A largely helical protein surface poses an awkward chemical problem: aromatic and aliphatic side chains that gain from being covered sit right beside polar and charged ones that are costly to take out of water. A binder has to suit both while fitting the ridges and grooves between them. The target here is a YbaB/EbfC family nucleoid-associated protein from Amycolatopsis magusensis, and the binder is a nanobody.

Target sequence: MPDEHRIARTYTELGRAMRSIRISEADPSGAVRITVDAQGKLIDVVTTGLLARLPPEHVGEVVLDCVRRAQARIPGEVSALAKRIMGGDDAEHIATTLRGWFPDAPG

Starting nanobody: QVQLVESGGGLVQVGGSLRLSCVVSGSISGGYIMGWYRQAPGKRREMVADIIGDDFTNYAGSVKGRFTISRDNAKKTSYLQMNNVKPEDTGVYYCRLSYSKSYWGQGTQVTVSS

Folding the sequences together gives this model.
């Protein structure tokens, strides 16, 4: 059926889009920005000259806070992506399914 | 009409391996989300592994590194390879297909014994 072929491409697109998710968070001062993927894997860390203004003993804490905040956004970003790609009633069902993969929201 | 038929369950010793299969029958083509869920007595059904299209897999933390989900689209089949099984892996394993809605198999029992 024509609709089933379109639906199949949509699920293939969803899988590819999930692999491409990048979520970034920065500390309030702008010294550090980190990026995670949809699985929560740390894939980038960028520092600026403002890092020199941080007490050295606090740098690890700043990085960890950025990581936690980025990871907390994964369920929402995944859900939003599914809704954009799937459309209609399928979108809500699939978004709910994917959100359930990430039960631990920070807070 | 879409039906899911699991097979491969049974008794397996601690540290052993088992492969579950789920065959999708009926009028369905293309990509969909396939997954494996499990339920131990007195517990909620929990996700074990999911695969979207050909590209994205996700695993419960408790099985990561030990279980592998895969699919063969030509055969409309999902596989769950279970290695280094532990007693806590005992339960009924359900195949799930997410398409326009969720479809579930009847479940297959996996029992891990020492």
């Amino acid at each position: 059926m024509p609709d089933e072929h379109r639906i199949a491409r949509t699920y293939t697109e969803l899988g590819r889009a999930m692999r491409s998710i990048r979520i970034s968070e920065a500390d309030p001062s702008g010294a550090v920005r980190i990026t995670v993927d949809a699985q929560g894997k740390l894939i980038d860390v960028v520092t600026t000259g403002l890092l020199a203004r941080l007490p050295p003993e606090h740098v690890g804490e700043v990085v960890l806070d950025c990581v936690r905040r980025a990871q907390a956004r994964i369920p929402g970003e995944v859900s939003a992506l599914a809704k954009r790609i799937m459309g209609g009633d399928d979108a809500e069902h699939i978004a709910t399914t994917l959100r359930g993969w990430f039960p631990d929201a920070p807070g | 009409q879409v039906q899911l038929v699991e097979s491969g369950g049974g008794l397996v010793q601690v540290g052993g391996s088992l492969r579950l299969s789920c065959v999708v029958s009926g009028s369905i083509s293309g990509g969909y989300i396939m997954g494996w869920y499990r339920q131990a007595p007195g517990k909620r059904r929990e996700m074990v592994a999911d695969i979207i299209g050909d590209d994205f897999t996700n695993y419960a933390g408790s099985v990561k590194g030990r279980f592998t989900i895969s699919r063969d689209n030509a055969k409309k089949t999902s596989y769950l390879q279970m290695n280094n099984v532990k007693p806590e892996d005992t339960g009924v394993y359900y195949c799930r297909l997410s398409y326009s809605k969720s479809y579930w198999g009847q479940g297959t029992q996996v029992t891990v014994s020492s």

All the structures and binding effects below are inferred by computation, and none has been observed in an experiment. Residues are numbered sequentially along each chain, without an antibody numbering scheme. Each trial mutates the best design so far, which I call the parent, and is compared with it.

In the starting model, the nanobody's CDR1 puts I33 against target Y11 and I94. CDR2 lays I52 and F56 across target G15, M18 and W101, with polar links to R19, Q39 and W101. CDR3 reaches target I7, Y11, H93 and T97.

In trial 1, when S29R and I52K are introduced into the parent, predicted binding is weakened. Binder S29, in CDR1, only grazes target E4 and A8, whereas I52, in CDR2, rests against L14, G15, M18 and W101. The variant cannot be placed reliably on the target, so there are no new contacts to read. Burying a charged lysine in that nonpolar patch is a plausible cost, but the two mutations are not tested separately. The parent stays.

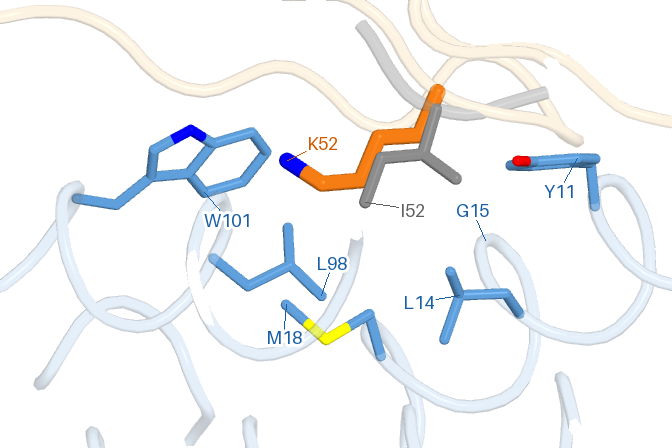
I52K near target L14, G15, M18 and W101, with the variant laid onto the earlier pose; in the close-ups the old side chain is gray, the new one orange and target residues blue. Throughout, dashed lines are the polar contacts of just the one model drawn; a bond that most other predictions lack is treated as absent in the text.

In trial 2, swapping in F56Q and T57Q is expected to leave the nanobody a weaker binder. In the parent's CDR2, F56 covers target G15, M18, R19, Q39 and W101, and T57 hydrogen-bonds through its backbone to Q39. The variant has no dependable binding geometry. Since glutamine could in principle keep a backbone bond, I suspect the loss of the hydrophobic ring more, though the pair cannot settle that. Neither is kept.

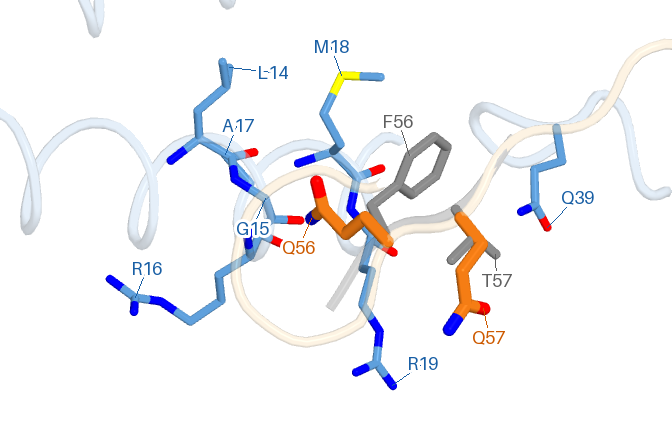
F56Q and T57Q near target G15, M18, R19 and Q39, with the variant laid onto the earlier pose.

Trial 3 makes R96I in CDR3, and next to the parent this variant is predicted to bind worse. Binder R96 hydrogen-bonds to target T97, which an isoleucine side chain cannot do. However, the whole placement becomes uncertain, so the model does not show whether that bond or the new branched shape is responsible. Arginine stays.

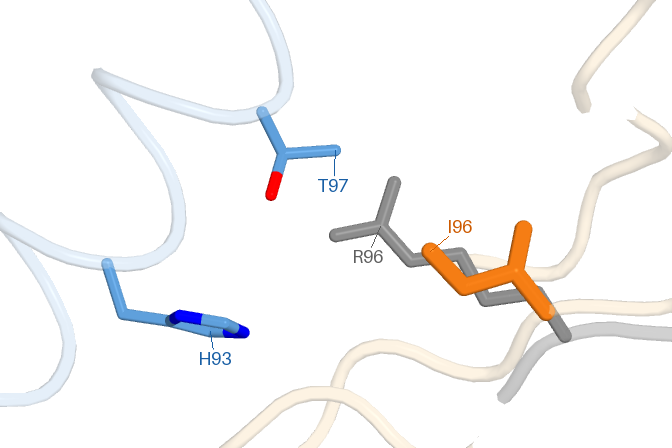
R96I beside target H93 and T97.

In trial 4, the computed effect of S102G on binding is negative. Binder S102, in CDR3, hydrogen-bonds to target H93 in the parent, and the variant finds no trustworthy pose. Glycine removes the hydroxyl and makes the backbone more flexible, and either could matter. The mutation is dropped.

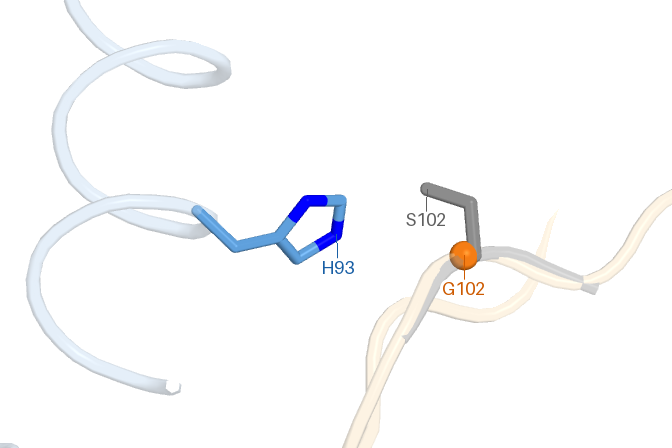
S102G beside target H93, with the variant laid onto the earlier pose.

In trial 5, variant G53E behaves in the model as a compromised binder. Binder G53, in CDR2, just brushes target Y11, and with glutamate the complex is too uncertain to interpret. A glycine with little contact can still matter, perhaps by allowing a tight turn or leaving room for the facing helix. The parent is unchanged.

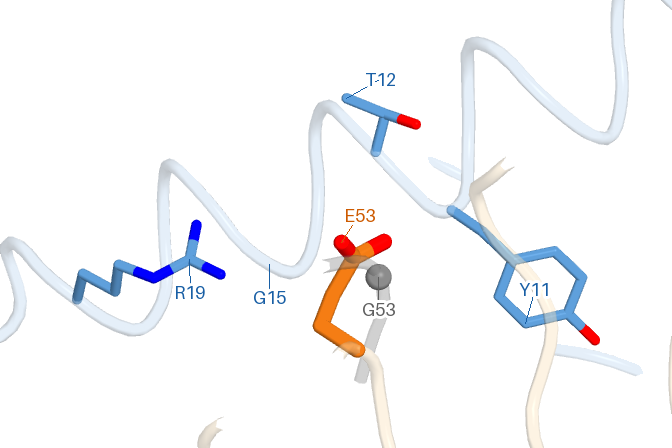
G53E near target Y11, T12, G15 and R19.

In trial 6, when R96N goes into the parent, predicted binding is essentially unchanged. The CDR3 hydrogen bond to target T97 disappears and N96 makes no consistent target contact, while binder I33 gains contact with W101. So the arginine's bond looks dispensable, and the trouble with R96I more likely comes from isoleucine's shape or nonpolar character. With no gain, R96 remains.

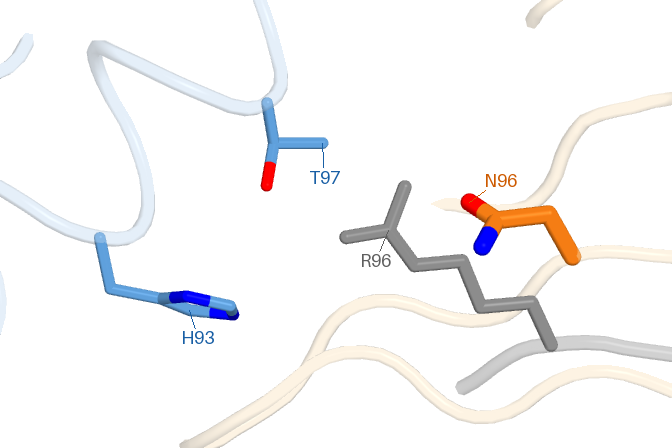
R96N beside target H93 and T97.

In trial 7, swapping in K101Q should, by the prediction, leave an equally good binder. This CDR3 position only skims target H93 as either lysine or glutamine, which suggests that its charge contributes little here. The parent keeps its lysine.

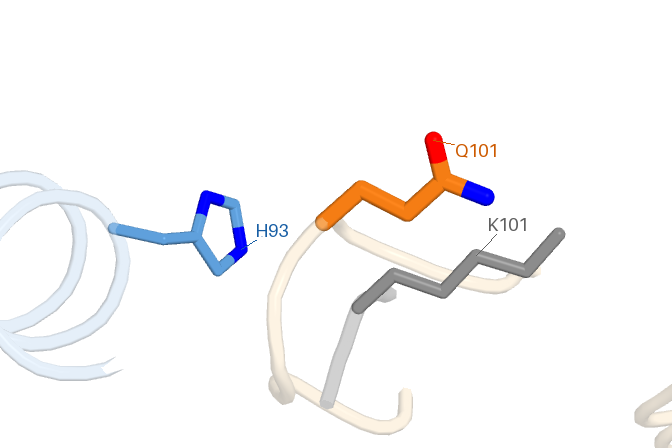
K101Q beside target H93.

Trial 8 combines Y32L and N58F, and next to the parent this variant is predicted to bind far better. In CDR1, Y32 hardly reaches target Y11, but L32 nestles among Y11, M86, D90 and I94 and makes a backbone hydrogen bond to Y11. In CDR2, N58 touches only target W101, while F58 meets Q39, L98, W101 and F102. Both new side chains suit these mostly nonpolar surroundings, and the credit cannot be divided between them.

The nanobody also shifts on the target. Binder I33 gives up Y11 and gains T97, D50 also reaches T97, framework M47 arrives at target G100, and I52 leaves L14 and G15. This variant becomes the parent.

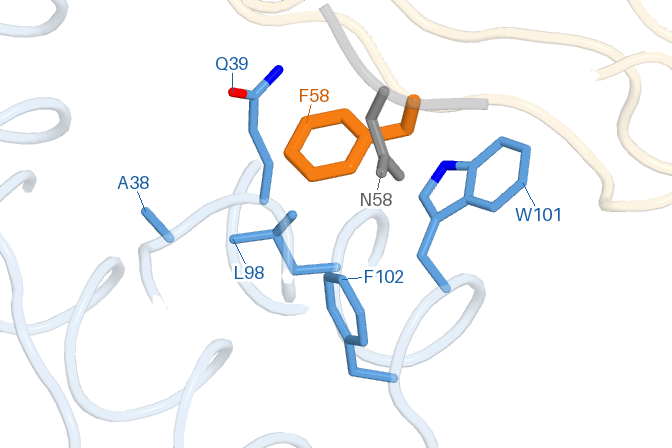
N58F among target A38, Q39, L98, W101 and F102.

In trial 9, the predicted effect of D54H is positive. Binder D54, in CDR2, makes only glancing contact with target Y11 and T12. H54 lies against A8, Y11 and T12, and hydrogen-bonds to both T12 and the backbone of A8. An imidazole offers a flat face along with hydrogen-bonding nitrogens, which probably suits this partly polar stretch of helix better than a carboxylate does. Binder I52 loses contact with target L98, but the balance favors H54, and it is carried forward.

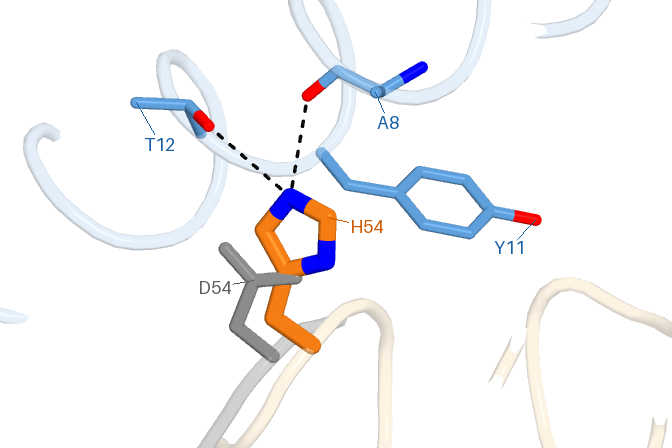
D54H against target A8, Y11 and T12.

In trial 10, the variant with S29F, F56I and Y99S behaves in the model as an improved binder. In CDR1, S29 only grazes target I7, while F29 leans on E4 and I7. In CDR2, I56 keeps the contacts F56 has with target M18, R19 and Q39, and trades A38 for G15. In CDR3, position 99 makes a backbone hydrogen bond to target H93 as either tyrosine or serine. Binder I52 also regains L98.

The added coverage by F29 is an appealing explanation, but none of the three is isolated. All of them pass into the new parent.

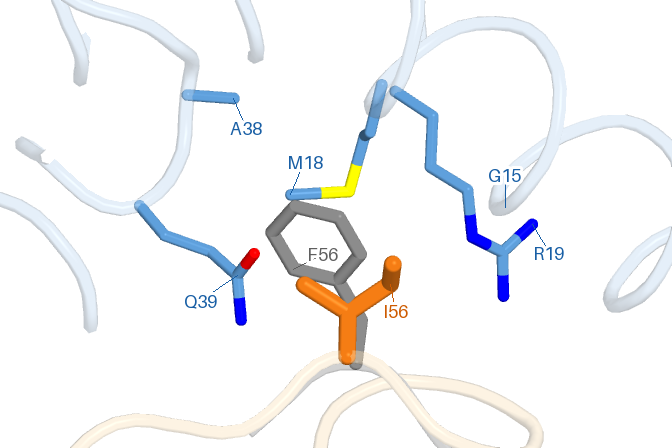
F56I among target G15, M18, R19, A38 and Q39.

In trial 11, when D50Y is introduced, predicted binding is greatly weakened. Binder D50, in CDR2, both touches target W101 and hydrogen-bonds to it. Y50 contacts T97 and W101 without that bond, and I52 slips off L98. A carboxylate is a good acceptor for an indole NH, so the likely reading is that this spot needs a compact polar partner and has little use for a bulky ring. D50 stays.

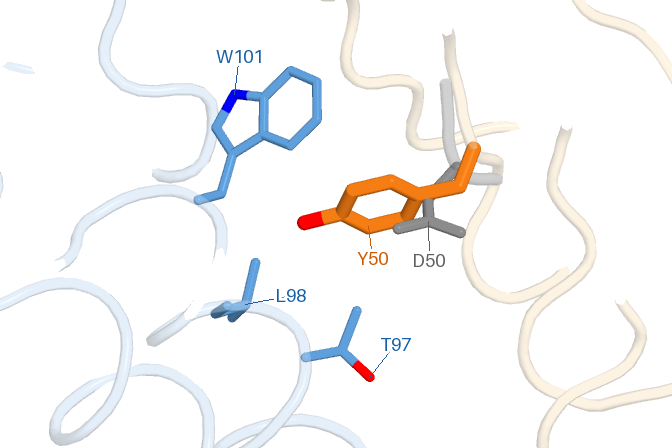
D50Y beside target T97, L98 and W101.

In trial 12, swapping in D50L, D55N and F58R is expected to leave a much weaker binder. These CDR2 mutations remove the side chain that hydrogen-bonds to target W101, the charge that pairs with R19, and the ring that sits against L98, W101 and F102. No credible pose emerges. Any of the three could be costly, so the blame cannot be assigned, and all are discarded.

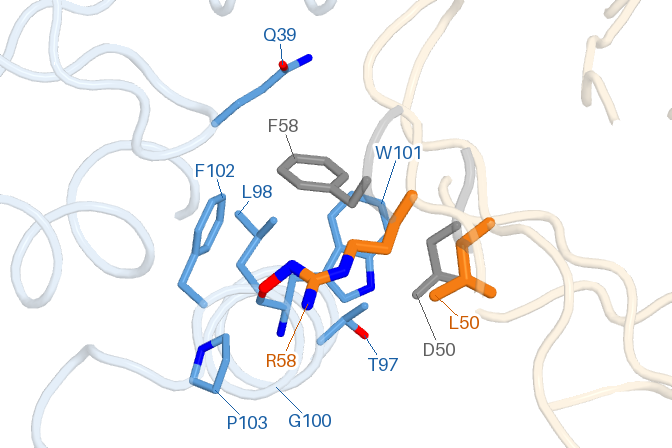
F58R and D50L near target Q39, T97, L98, W101 and F102.

Trial 13 makes I33A, and next to the parent this variant is predicted to bind far worse. Binder I33, in CDR1, sits against target H93, I94 and T97, whereas alanine scarcely reaches T97. The loss spreads along the loop: F29 leaves target I7 and L32 loses its backbone bond to Y11. A new backbone bond from binder S100 to H93 does not make up for it. I33 seems both to fill space and to position CDR1, and it is retained.

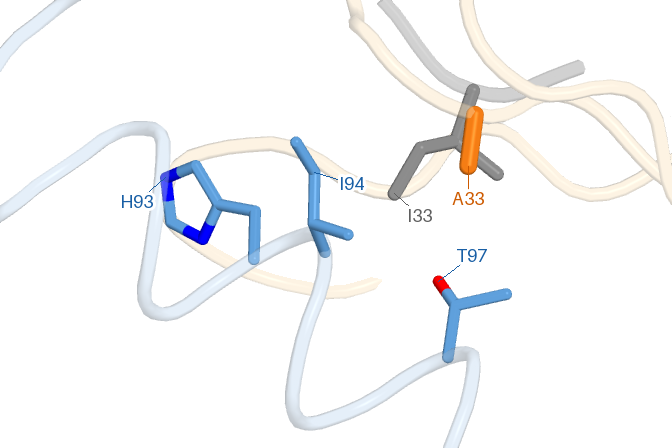
I33A facing target H93, I94 and T97.

In trial 14, the computed effect of I52L, H54D and S100G together is strongly negative. Binder I52 contacts target I94 and L98, but L52 lies against Y11, L14, G15 and W101 in a shifted pose. Returning to D54 gives up the histidine's bonds to A8 and T12 for a faint contact with R19. Binder position 100, in CDR3, remains marginal, with glycine brushing I7 and Y11 as well as H93.

In CDR1, I28 picks up target E4 and H5, while F29 loses I7 and L32 loses M86 and its bond to Y11. Undoing D54H probably contributes, given trial 9, but the other two may as well. The parent stands.

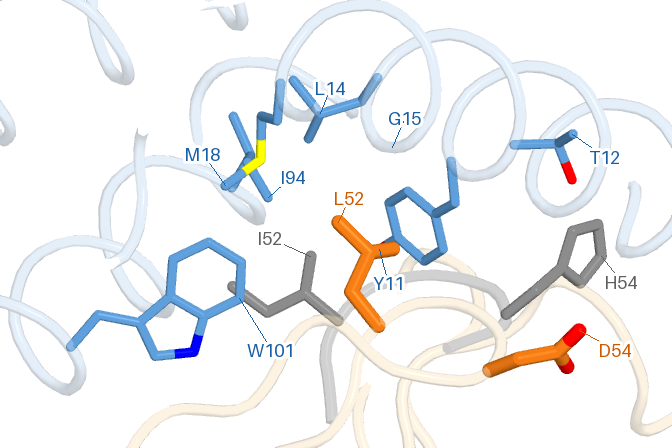
I52L and H54D near target Y11, T12, L14, G15 and W101.

In trial 15, the variant with G30V and G31A behaves in the model as a binder equivalent to the parent. Both CDR1 glycines lightly touch target Y11. V30 adds contact with I7 and Y11 and a backbone bond to Y11, while A31 stays peripheral. Because binder F29 loses I7 at the same time, the valine may largely be taking over its neighbor's job. The glycines are kept.

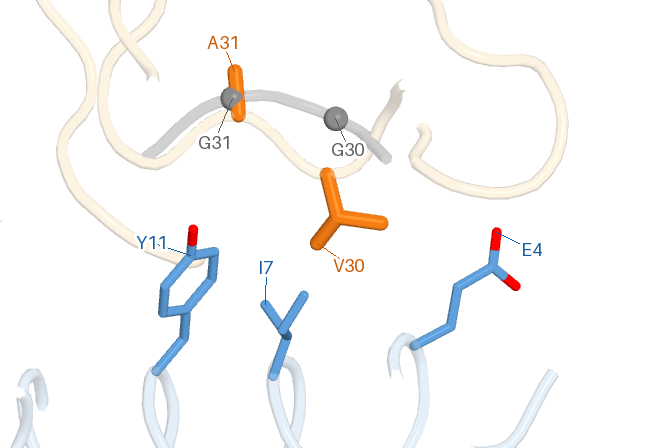
G30V and G31A near target E4, I7 and Y11.

In trial 16, when F58P goes into the parent, predicted binding is sharply weakened. Of binder F58's contacts with target Q39, L98, W101 and F102, proline keeps only W101. The pose shifts, bringing binder S27 and I28 to target E4, while F29 loses I7 and L32 loses M86 and its bond to Y11. This supports an anchoring role for the ring, although proline may also distort the backbone. F58 remains.

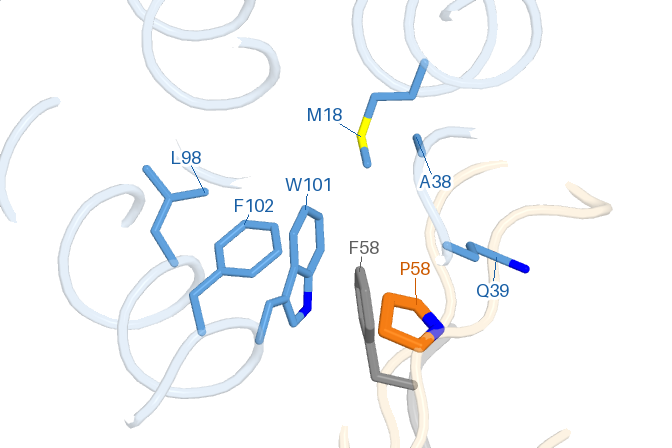
F58P near target Q39, L98, W101 and F102.

In trial 17, swapping in F29D and D55Q is predicted to leave a far weaker binder. Binder F29 rests on target E4 and I7, but D29 holds no steady contact, as one might expect for an acid facing a glutamate and an isoleucine. Q55 replaces the salt bridge to target R19 with a hydrogen bond, and neighboring H54 loses its bonds to A8 and T12. Either mutation could drive the decline, and neither is kept.

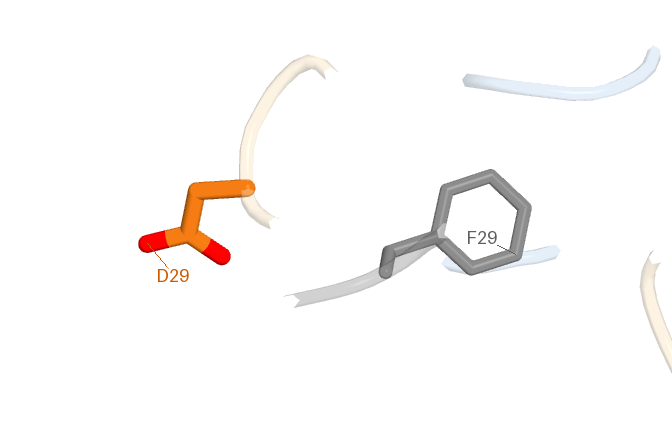
F29D, with the old binder laid onto the new pose and no target residue close enough to be drawn.

Trial 18 combines G53L, F58G and S100G, and next to the parent this variant is predicted to bind far worse. Binder L53 turns glycine's slight touch on target Y11 into contact with Y11 and L14. Binder G100, which as serine only skims H93, makes a backbone bond to target D90. Binder I52 and I56 also gain W101, and I52 gains M18.

Against that, G58 retains only a trace of contact with target W101, M47 leaves target G100, I52 leaves I94, and H54 loses its bond to A8. Losing the phenylalanine is the likeliest cause given F58P, though it is not isolated here. The parent is retained.

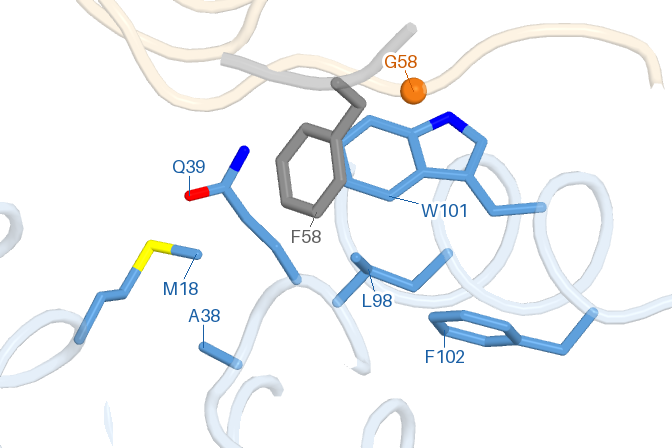
F58G near target Q39, L98, W101 and F102.

The best design overall is therefore the one from trial 10, carrying S29F, Y32L, D54H, F56I, N58F and Y99S. It is predicted to bind far better than the starting nanobody, and its interface is modelled with confidence.

Final nanobody: QVQLVESGGGLVQVGGSLRLSCVVSGSIFGGLIMGWYRQAPGKRREMVADIIGHDITFYAGSVKGRFTISRDNAKKTSYLQMNNVKPEDTGVYYCRLSSSKSYWGQGTQVTVSS

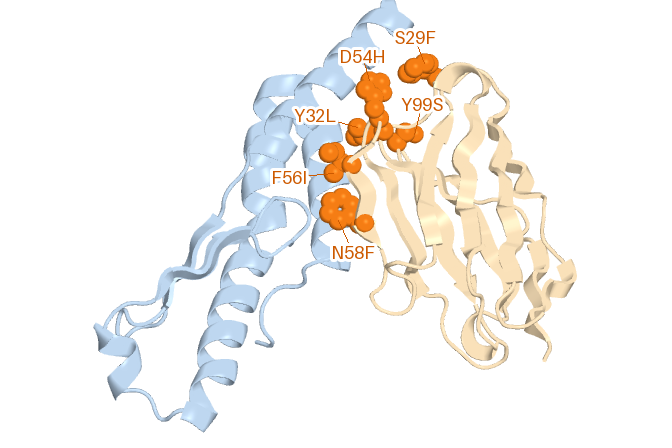
The whole final complex, with the target pale blue, the binder pale orange and the side chains that differ from the start as orange spheres.

For this target, the predictions favor hydrophobic anchors in both CDR1 and CDR2. The clearest are binder F58, an aromatic ring against target L98, W101 and F102, and I33, a branched aliphatic against H93, I94 and T97. Nonpolar side chains also fit at binder 32 (target Y11, M86 and I94), 52 (I94 and L98), 56 (G15 and M18) and 29 (I7), although those positions are only tested alongside other mutations.

Around the anchors, the models favor well-matched polar groups: a compact acceptor at binder 50 for target W101, and histidine at 54 for A8 and T12. An acid at 55 for target R19 is worth keeping too, on less direct evidence. The predictions argue against shrinking the anchors, putting charges on the nonpolar patches, adding a bulky ring at 50 or replacing G53. They also give no reason to chase contacts for their own sake, since a new contact in one place often comes with losses in another.